The starting design was a minibinder of 73 residues, modelled against a carboxylic ester hydrolase and lying across it mainly by way of two helices. Nothing here was measured: every structure and every effect on binding is a prediction.

Target sequence, possibly one domain of the enzyme: MPPYLPTPEELDQMNNEWVEPYDPENAPKNIEYGIYETTVRGQGTQGSYWYHLPPGYNTNTTQNYPVLIWLHGGMSRASQGAGAVEMYRAAMDAGKMPPTIIALPQALPVGWYLNSIDGKFPIEDVVIQNFIPHIDSTFRTNGKRGIEGFSMGGYGAAHLGFRYSELFHGVSPIAPAILPSPG

Starting binder: MRIKDVKTPEDSARFFRELLKEMREEIKKALKSGAKTVTLTLKRADITQTMSREEAEKQLMELLAAVMMGFIP

The binder's first helix ran along the target's Tyr155, His159, Phe162 and Arg163 and reached Trp112. Its second helix met the target's N-terminal stretch, from Pro3 to Asn15, as well as Gly74, Met75 and Trp112. Just beyond that helix, binder Gly70 made a backbone hydrogen bond with target Ile117, and binder Phe71 nestled among the target's nearby loop residues. Each candidate carried one or two swaps in the binder and was compared with the current lead, initially this design.

The first candidate was M23P+A45V. Met23, in the first helix, had rested on the target's Trp112 and Tyr155, while Ala45, in a loop, only grazed target Leu179. The change seemed to hurt predicted binding badly. Neither new residue held a steady contact. Proline lacks both methionine's reach and a backbone NH for helical hydrogen bonding, making it the likelier culprit, though the swaps were not separated.

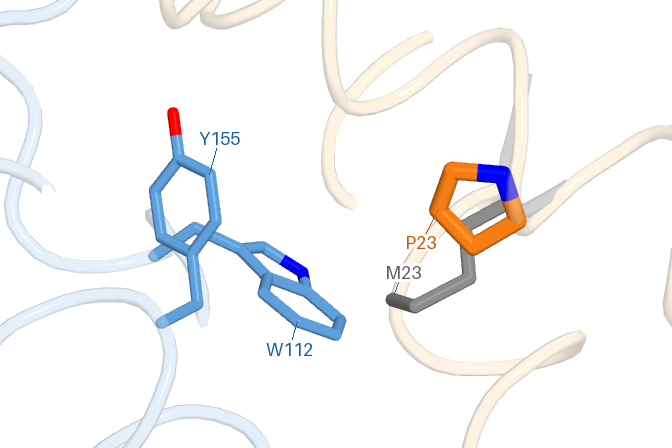
M23P beside target Trp112 and Tyr155, with the old side chain gray, the new one orange and target residues blue. Only one of the repeated predictions is pictured each time, with dashes for its possible hydrogen bonds; some don't hold up in repeat predictions, and the text doesn't count them.

M23Y+E62T replaced the same methionine along with Glu62, which lay in the second helix against target Gly74 and Met75. Following these swaps, the binder was expected to bind about as tightly as the current lead, which stayed in place. Tyr23 kept both aromatic partners, and Thr62 touched Gly74 and Trp112. A ring could plausibly do methionine's job here, although opposing effects might have cancelled.

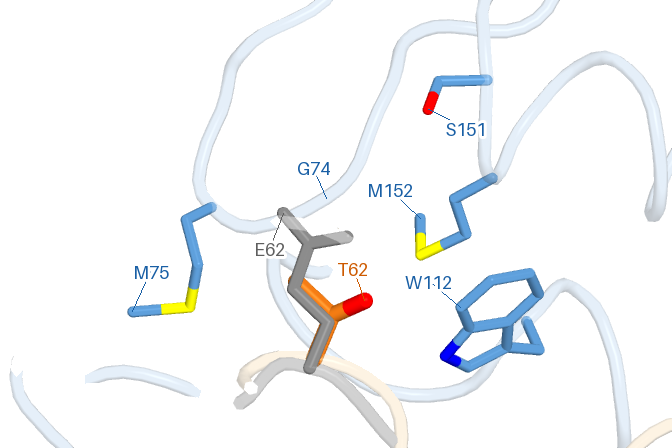
E62T with target Gly74, Met75, Trp112, Ser151 and Met152.

Next came A13K+L60F. Ala13, in the first helix, had brushed the target's His159 and Arg163, and Leu60, in the second, had leaned on target Pro3. This variant appeared in the model to bind far less strongly. Lys13 lay against Arg163, Phe60 found no steady partner, and binder Met61 lost target Pro6. Either the neighbouring positive charges or the bulky ring could have been responsible.

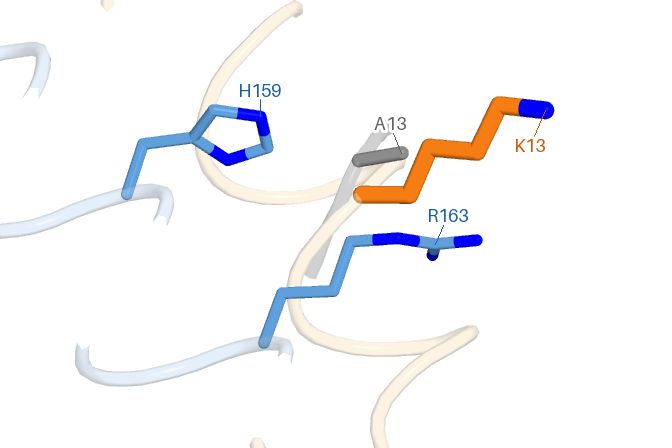
A13K near target His159 and Arg163.

E55V altered a second-helix glutamate that had no steady contact with the target. For this binder, the swap was predicted to help binding, and the candidate became the current lead. Val55 had no steady partner either, so the contacts did not explain the gain.

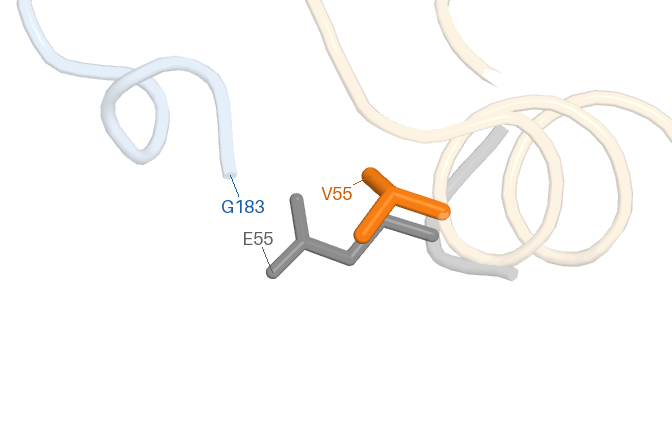
E55V with target Gly183.

L20I+K58R, built on that lead, changed first-helix Leu20, which sat on target Trp112, and second-helix Lys58, which hydrogen-bonded to the backbone of target Gly74. Here the prediction was for much looser binding. Both contacts survived, but binder Pro9 lost its backbone hydrogen bond to target Arg163. Isoleucine branches close to the backbone and suits a helix less well than leucine, so a subtle misfit was possible, but the contacts offered no clear cause.

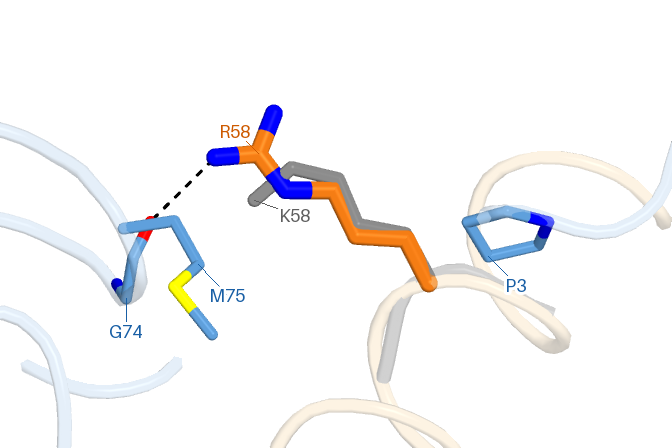
K58R with target Pro3, Gly74 and Met75.

M69F enlarged the end of the second helix, where Met69 touched the target's Leu11, Asp12, Val110 and Phe121. According to the structural model, it decreased binding. The ring gave up Asp12 and reached the target's Pro6, Glu10 and Met14, while binder Glu57 and Met61 lost contacts farther back along the helix. The rigid ring may have nudged the helix out of place, so gains at one position came with losses elsewhere.

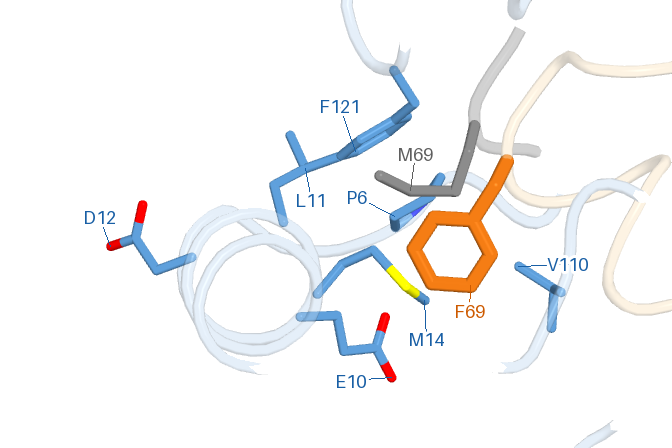
M69F among target Pro6, Glu10, Leu11, Asp12, Met14, Val110 and Phe121.

M69A instead trimmed that methionine, which bridged the target's Leu11 helix and its Val110 and Phe121, to a methyl group. The change seemed to do heavy damage to computed binding. Ala69 reached only Leu11, and binder Ala65 and Met68 each lost a partner. Together, the two swaps at this position suggested a space that needed filling with something long and flexible.

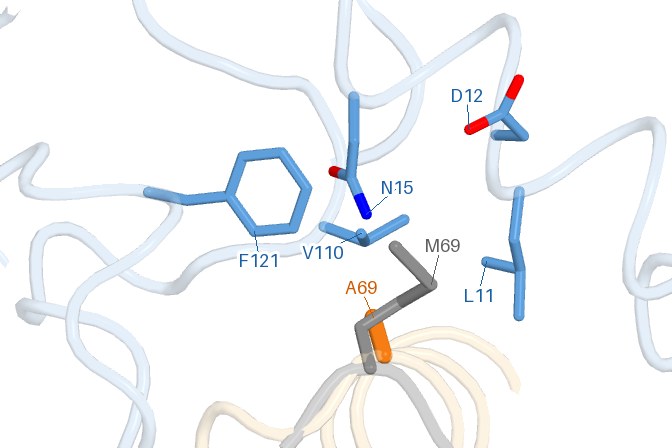
M69A with target Leu11, Asp12, Asn15, Val110 and Phe121.

I47M changed an isoleucine in the binder's second strand that had no steady target contact. After this swap, the binder was expected to bind much less tightly. Met47 merely grazed target Ala158, while binder Pro9, Ser12 and Ala13 let go of target Arg163 and Ser12 engaged His159. Isoleucine favors strands and may have been supporting the fold that positioned the first helix.

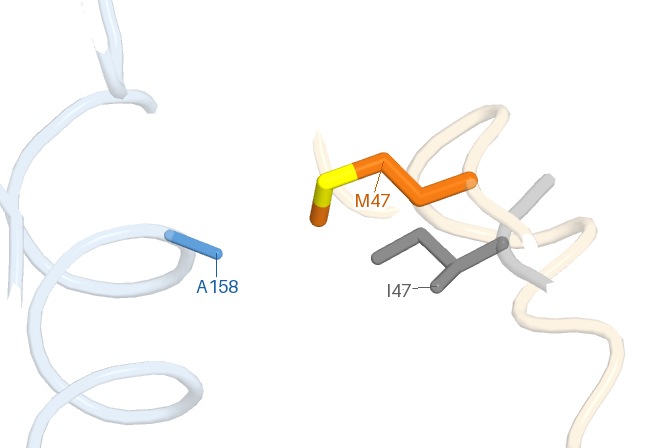
I47M near target Ala158, with the old binder laid onto the new pose.

F71N replaced the loop phenylalanine surrounded by the target's Val110, Gly111, Leu114, Asn115, Ser116, Phe121 and Ile123. It seemed from the prediction that this variant bound far less strongly than the current lead. Asn71 made only a hydrogen bond to the Val110 backbone, and binder Glu62 lost its backbone bond to target Trp112. A small polar group was probably poor compensation for emptying a largely hydrophobic pocket.

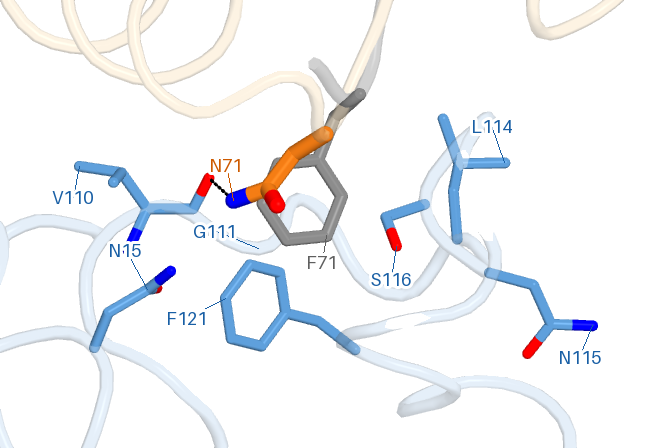
F71N with target Asn15, Val110, Gly111, Leu114, Asn115, Ser116 and Phe121.

E57F+L60M changed two second-helix residues. Glu57 had touched target Pro3, whereas Leu60 had no steady partner in the current lead. For this binder, the pair was predicted to hinder binding severely. Neither new side chain engaged the target, and the whole pose shifted, with binder Val6 leaving target Phe162 and binder Ser12 moving from Arg163 to His159. The loss may have reflected this repositioning, which could not be assigned to either swap.

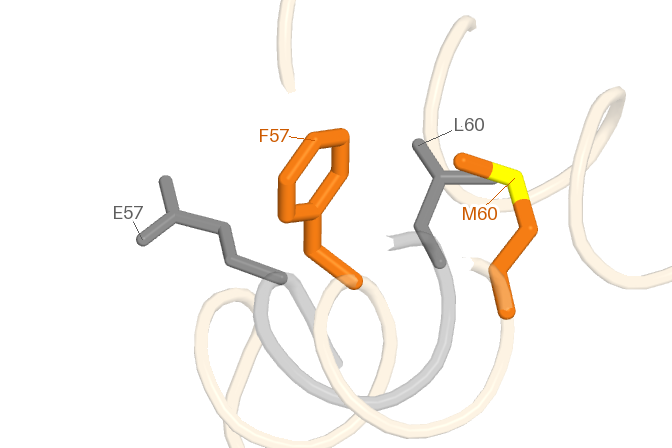
E57F+L60M, with the old binder laid onto the new pose and no target residue close enough to draw.

A13L+Q59L put a leucine in each helix. Ala13 had by now been resting on target Arg163, and Gln59 had hydrogen-bonded to target Ser151. The modelled result was tighter binding, and this candidate became the current lead, retaining E55V. Leu13 stayed on Arg163 and Leu59 settled against target Trp112. Binder Phe16 gained the target's Ala158 and Phe162 and a backbone hydrogen bond to Tyr155, though binder Met23 and Gln49 lost Tyr155. Added nonpolar contact plausibly outweighed the lost hydrogen bonds, but neither leucine could be credited alone.

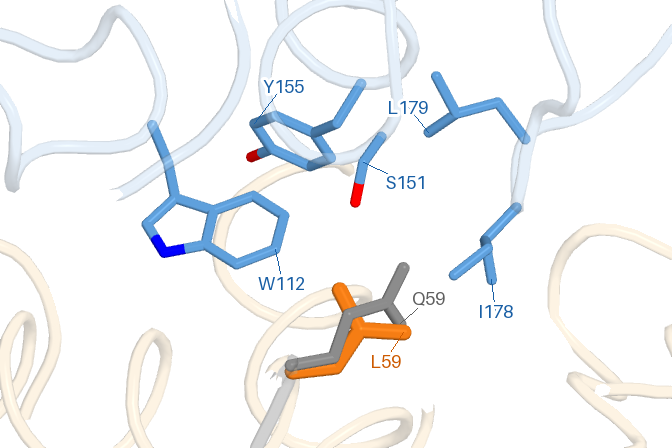
Q59L with target Trp112, Ser151, Tyr155, Ile178 and Leu179.

F16P+G70A altered first-helix Phe16, seated on the target's Tyr155, Ala158, His159 and Phe162, and loop Gly70, backbone-bonded to target Ile117. According to the structural model, binding decreased sharply. No placement of the binder was reliable enough to read new contacts from. Proline would remove the ring and disturb the helix, while alanine might resist a backbone shape open to glycine.

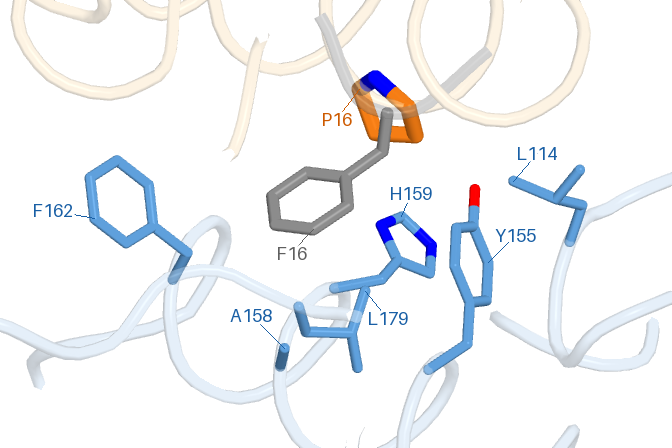
F16P, with the variant laid onto the earlier design's pose, near target Leu114, Tyr155, Ala158, His159, Phe162 and Leu179.

L42F enlarged a leucine in the binder's first strand that lacked a steady target contact. The change seemed to do essentially nothing to predicted binding, and it was not carried forward. Phe42 did reach target Leu179, but the contact was perhaps too peripheral to matter.

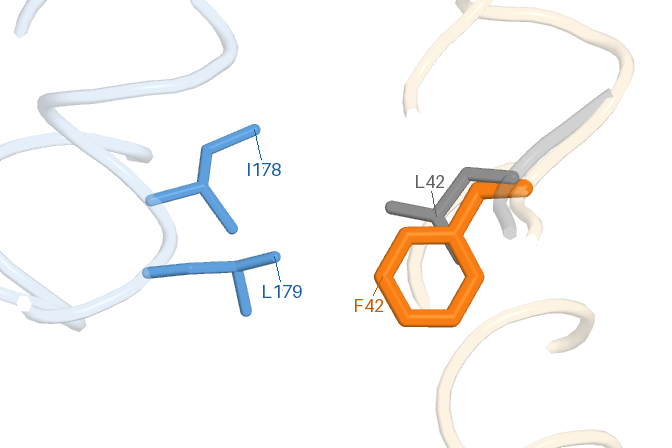
L42F near target Ile178 and Leu179.

P9W+E57I replaced first-helix Pro9, which just touched target Arg163, and Glu57, which lay against the target's Pro2 and Pro3. Following these swaps, the binder was expected to bind less tightly. Trp9 covered the target's Arg163 and Tyr164 and hydrogen-bonded to the Arg163 backbone, but Ile57 only skimmed Pro3, and binder Met61 lost target Met75. Losses along the second helix may have outweighed whatever the tryptophan offered.

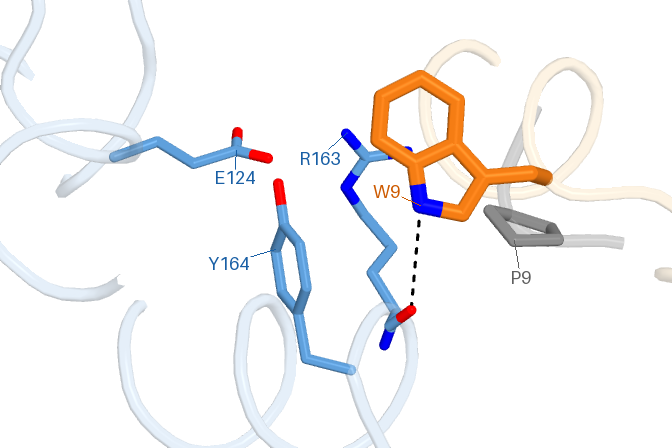
P9W with target Glu124, Arg163 and Tyr164.

F16H+E57Y changed the ring that spanned target Tyr155, Ala158, His159 and Phe162, together with the glutamate beside target Pro2 and Pro3. In the model, this variant appeared to bind far less strongly. His16 kept Tyr155 and His159 and added target Leu114, but lost Ala158, Phe162 and the backbone bond. Tyr57 scarcely met the prolines. A smaller, more polar ring probably suited the Phe16 site poorly, though the swap at 57 might have shared the blame.

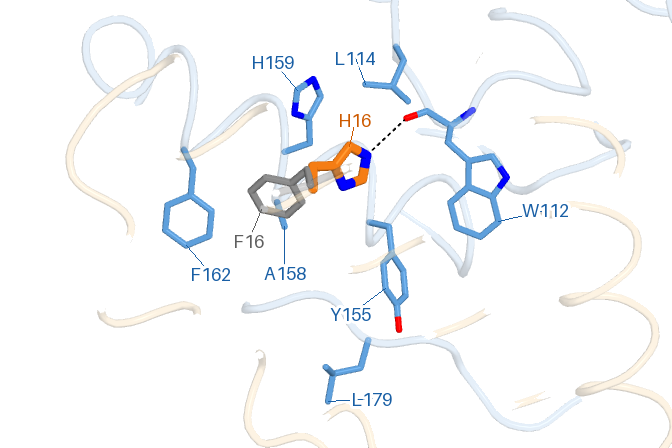
F16H among target Trp112, Leu114, Tyr155, Ala158, His159, Phe162 and Leu179.

M23K put a charge where Met23 rested on target Trp112. For this binder, it was predicted to hinder binding greatly. Lys23 left Trp112 to lie against and hydrogen-bond with target Tyr155, and binder Leu64 lost target Leu5. Covering the tryptophan seemed to matter, since tyrosine had kept that contact and been tolerated, whereas proline and lysine had both lost it.

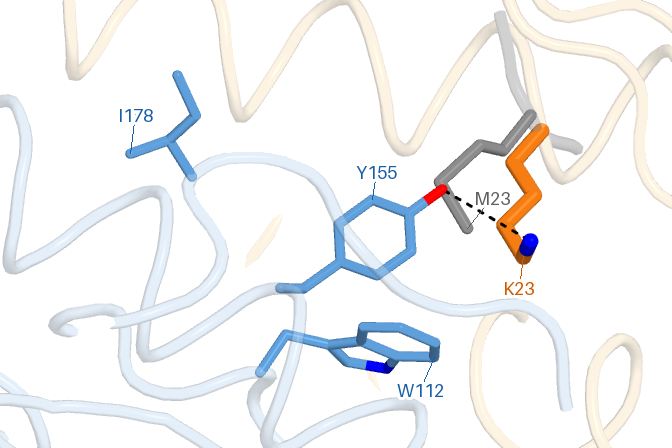
M23K with target Trp112, Tyr155 and Ile178.

L20E placed an acid one helical turn earlier, where Leu20 touched the target's Trp112 and Tyr155. The computed outcome was much looser binding. Glu20 hydrogen-bonded to Tyr155 but abandoned Trp112, while binder Ser12 and Leu13 lost target Arg163 and binder Phe16 lost its backbone bond. Partly burying a charge among aromatic rings likely cost more than the new hydrogen bond returned.

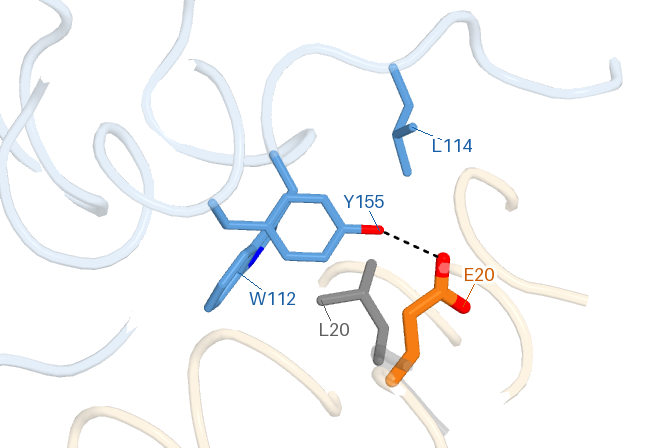
L20E with target Trp112, Leu114 and Tyr155.

The best design overall therefore carried A13L+E55V+Q59L. It was predicted to bind far better than the starting design, with a confidently modelled interface.

Final binder: MRIKDVKTPEDSLRFFRELLKEMREEIKKALKSGAKTVTLTLKRADITQTMSREVAEKLLMELLAAVMMGFIP

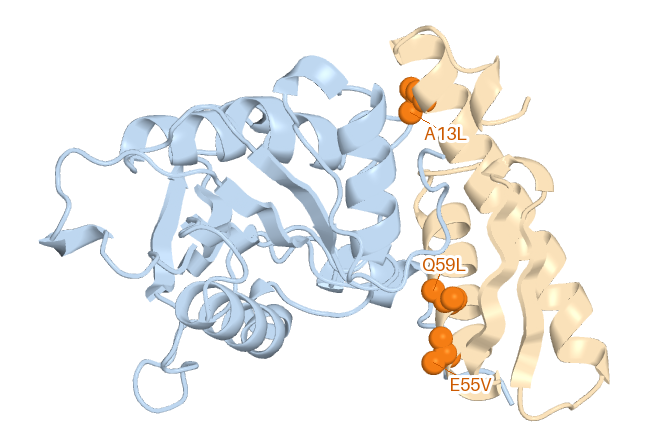
The final complex, with the target pale blue, the binder pale orange and side chains that differ from the start shown as orange spheres.

The predictions favored a binder that covered this target's hydrophobic patches with well-fitted nonpolar side chains. Target Trp112 was a hub, met by binder Leu20, Met23, Leu59 and Leu63, with tyrosine apparently tolerated at 23. Binder position 71 called for a large hydrophobic ring in the pocket by target Leu114, Phe121 and Ile123, and position 69 for a flexible methionine between target Leu11 and Phe121. Phenylalanine at 16 was favored against target Tyr155 through Phe162, and leucine at 13 against Arg163, though that evidence came from paired swaps. Away from the main contacts, the models preferred valine at 55 and isoleucine at 47.

They disfavored charges at binder positions 20 and 23, a small polar residue at 71, and either alanine or phenylalanine at 69. Candidates that put proline within the first helix or replaced Glu57 also fell behind, always with a second swap present. Above all, the predictions argued against trading a snug hydrophobic contact for a lone hydrogen bond.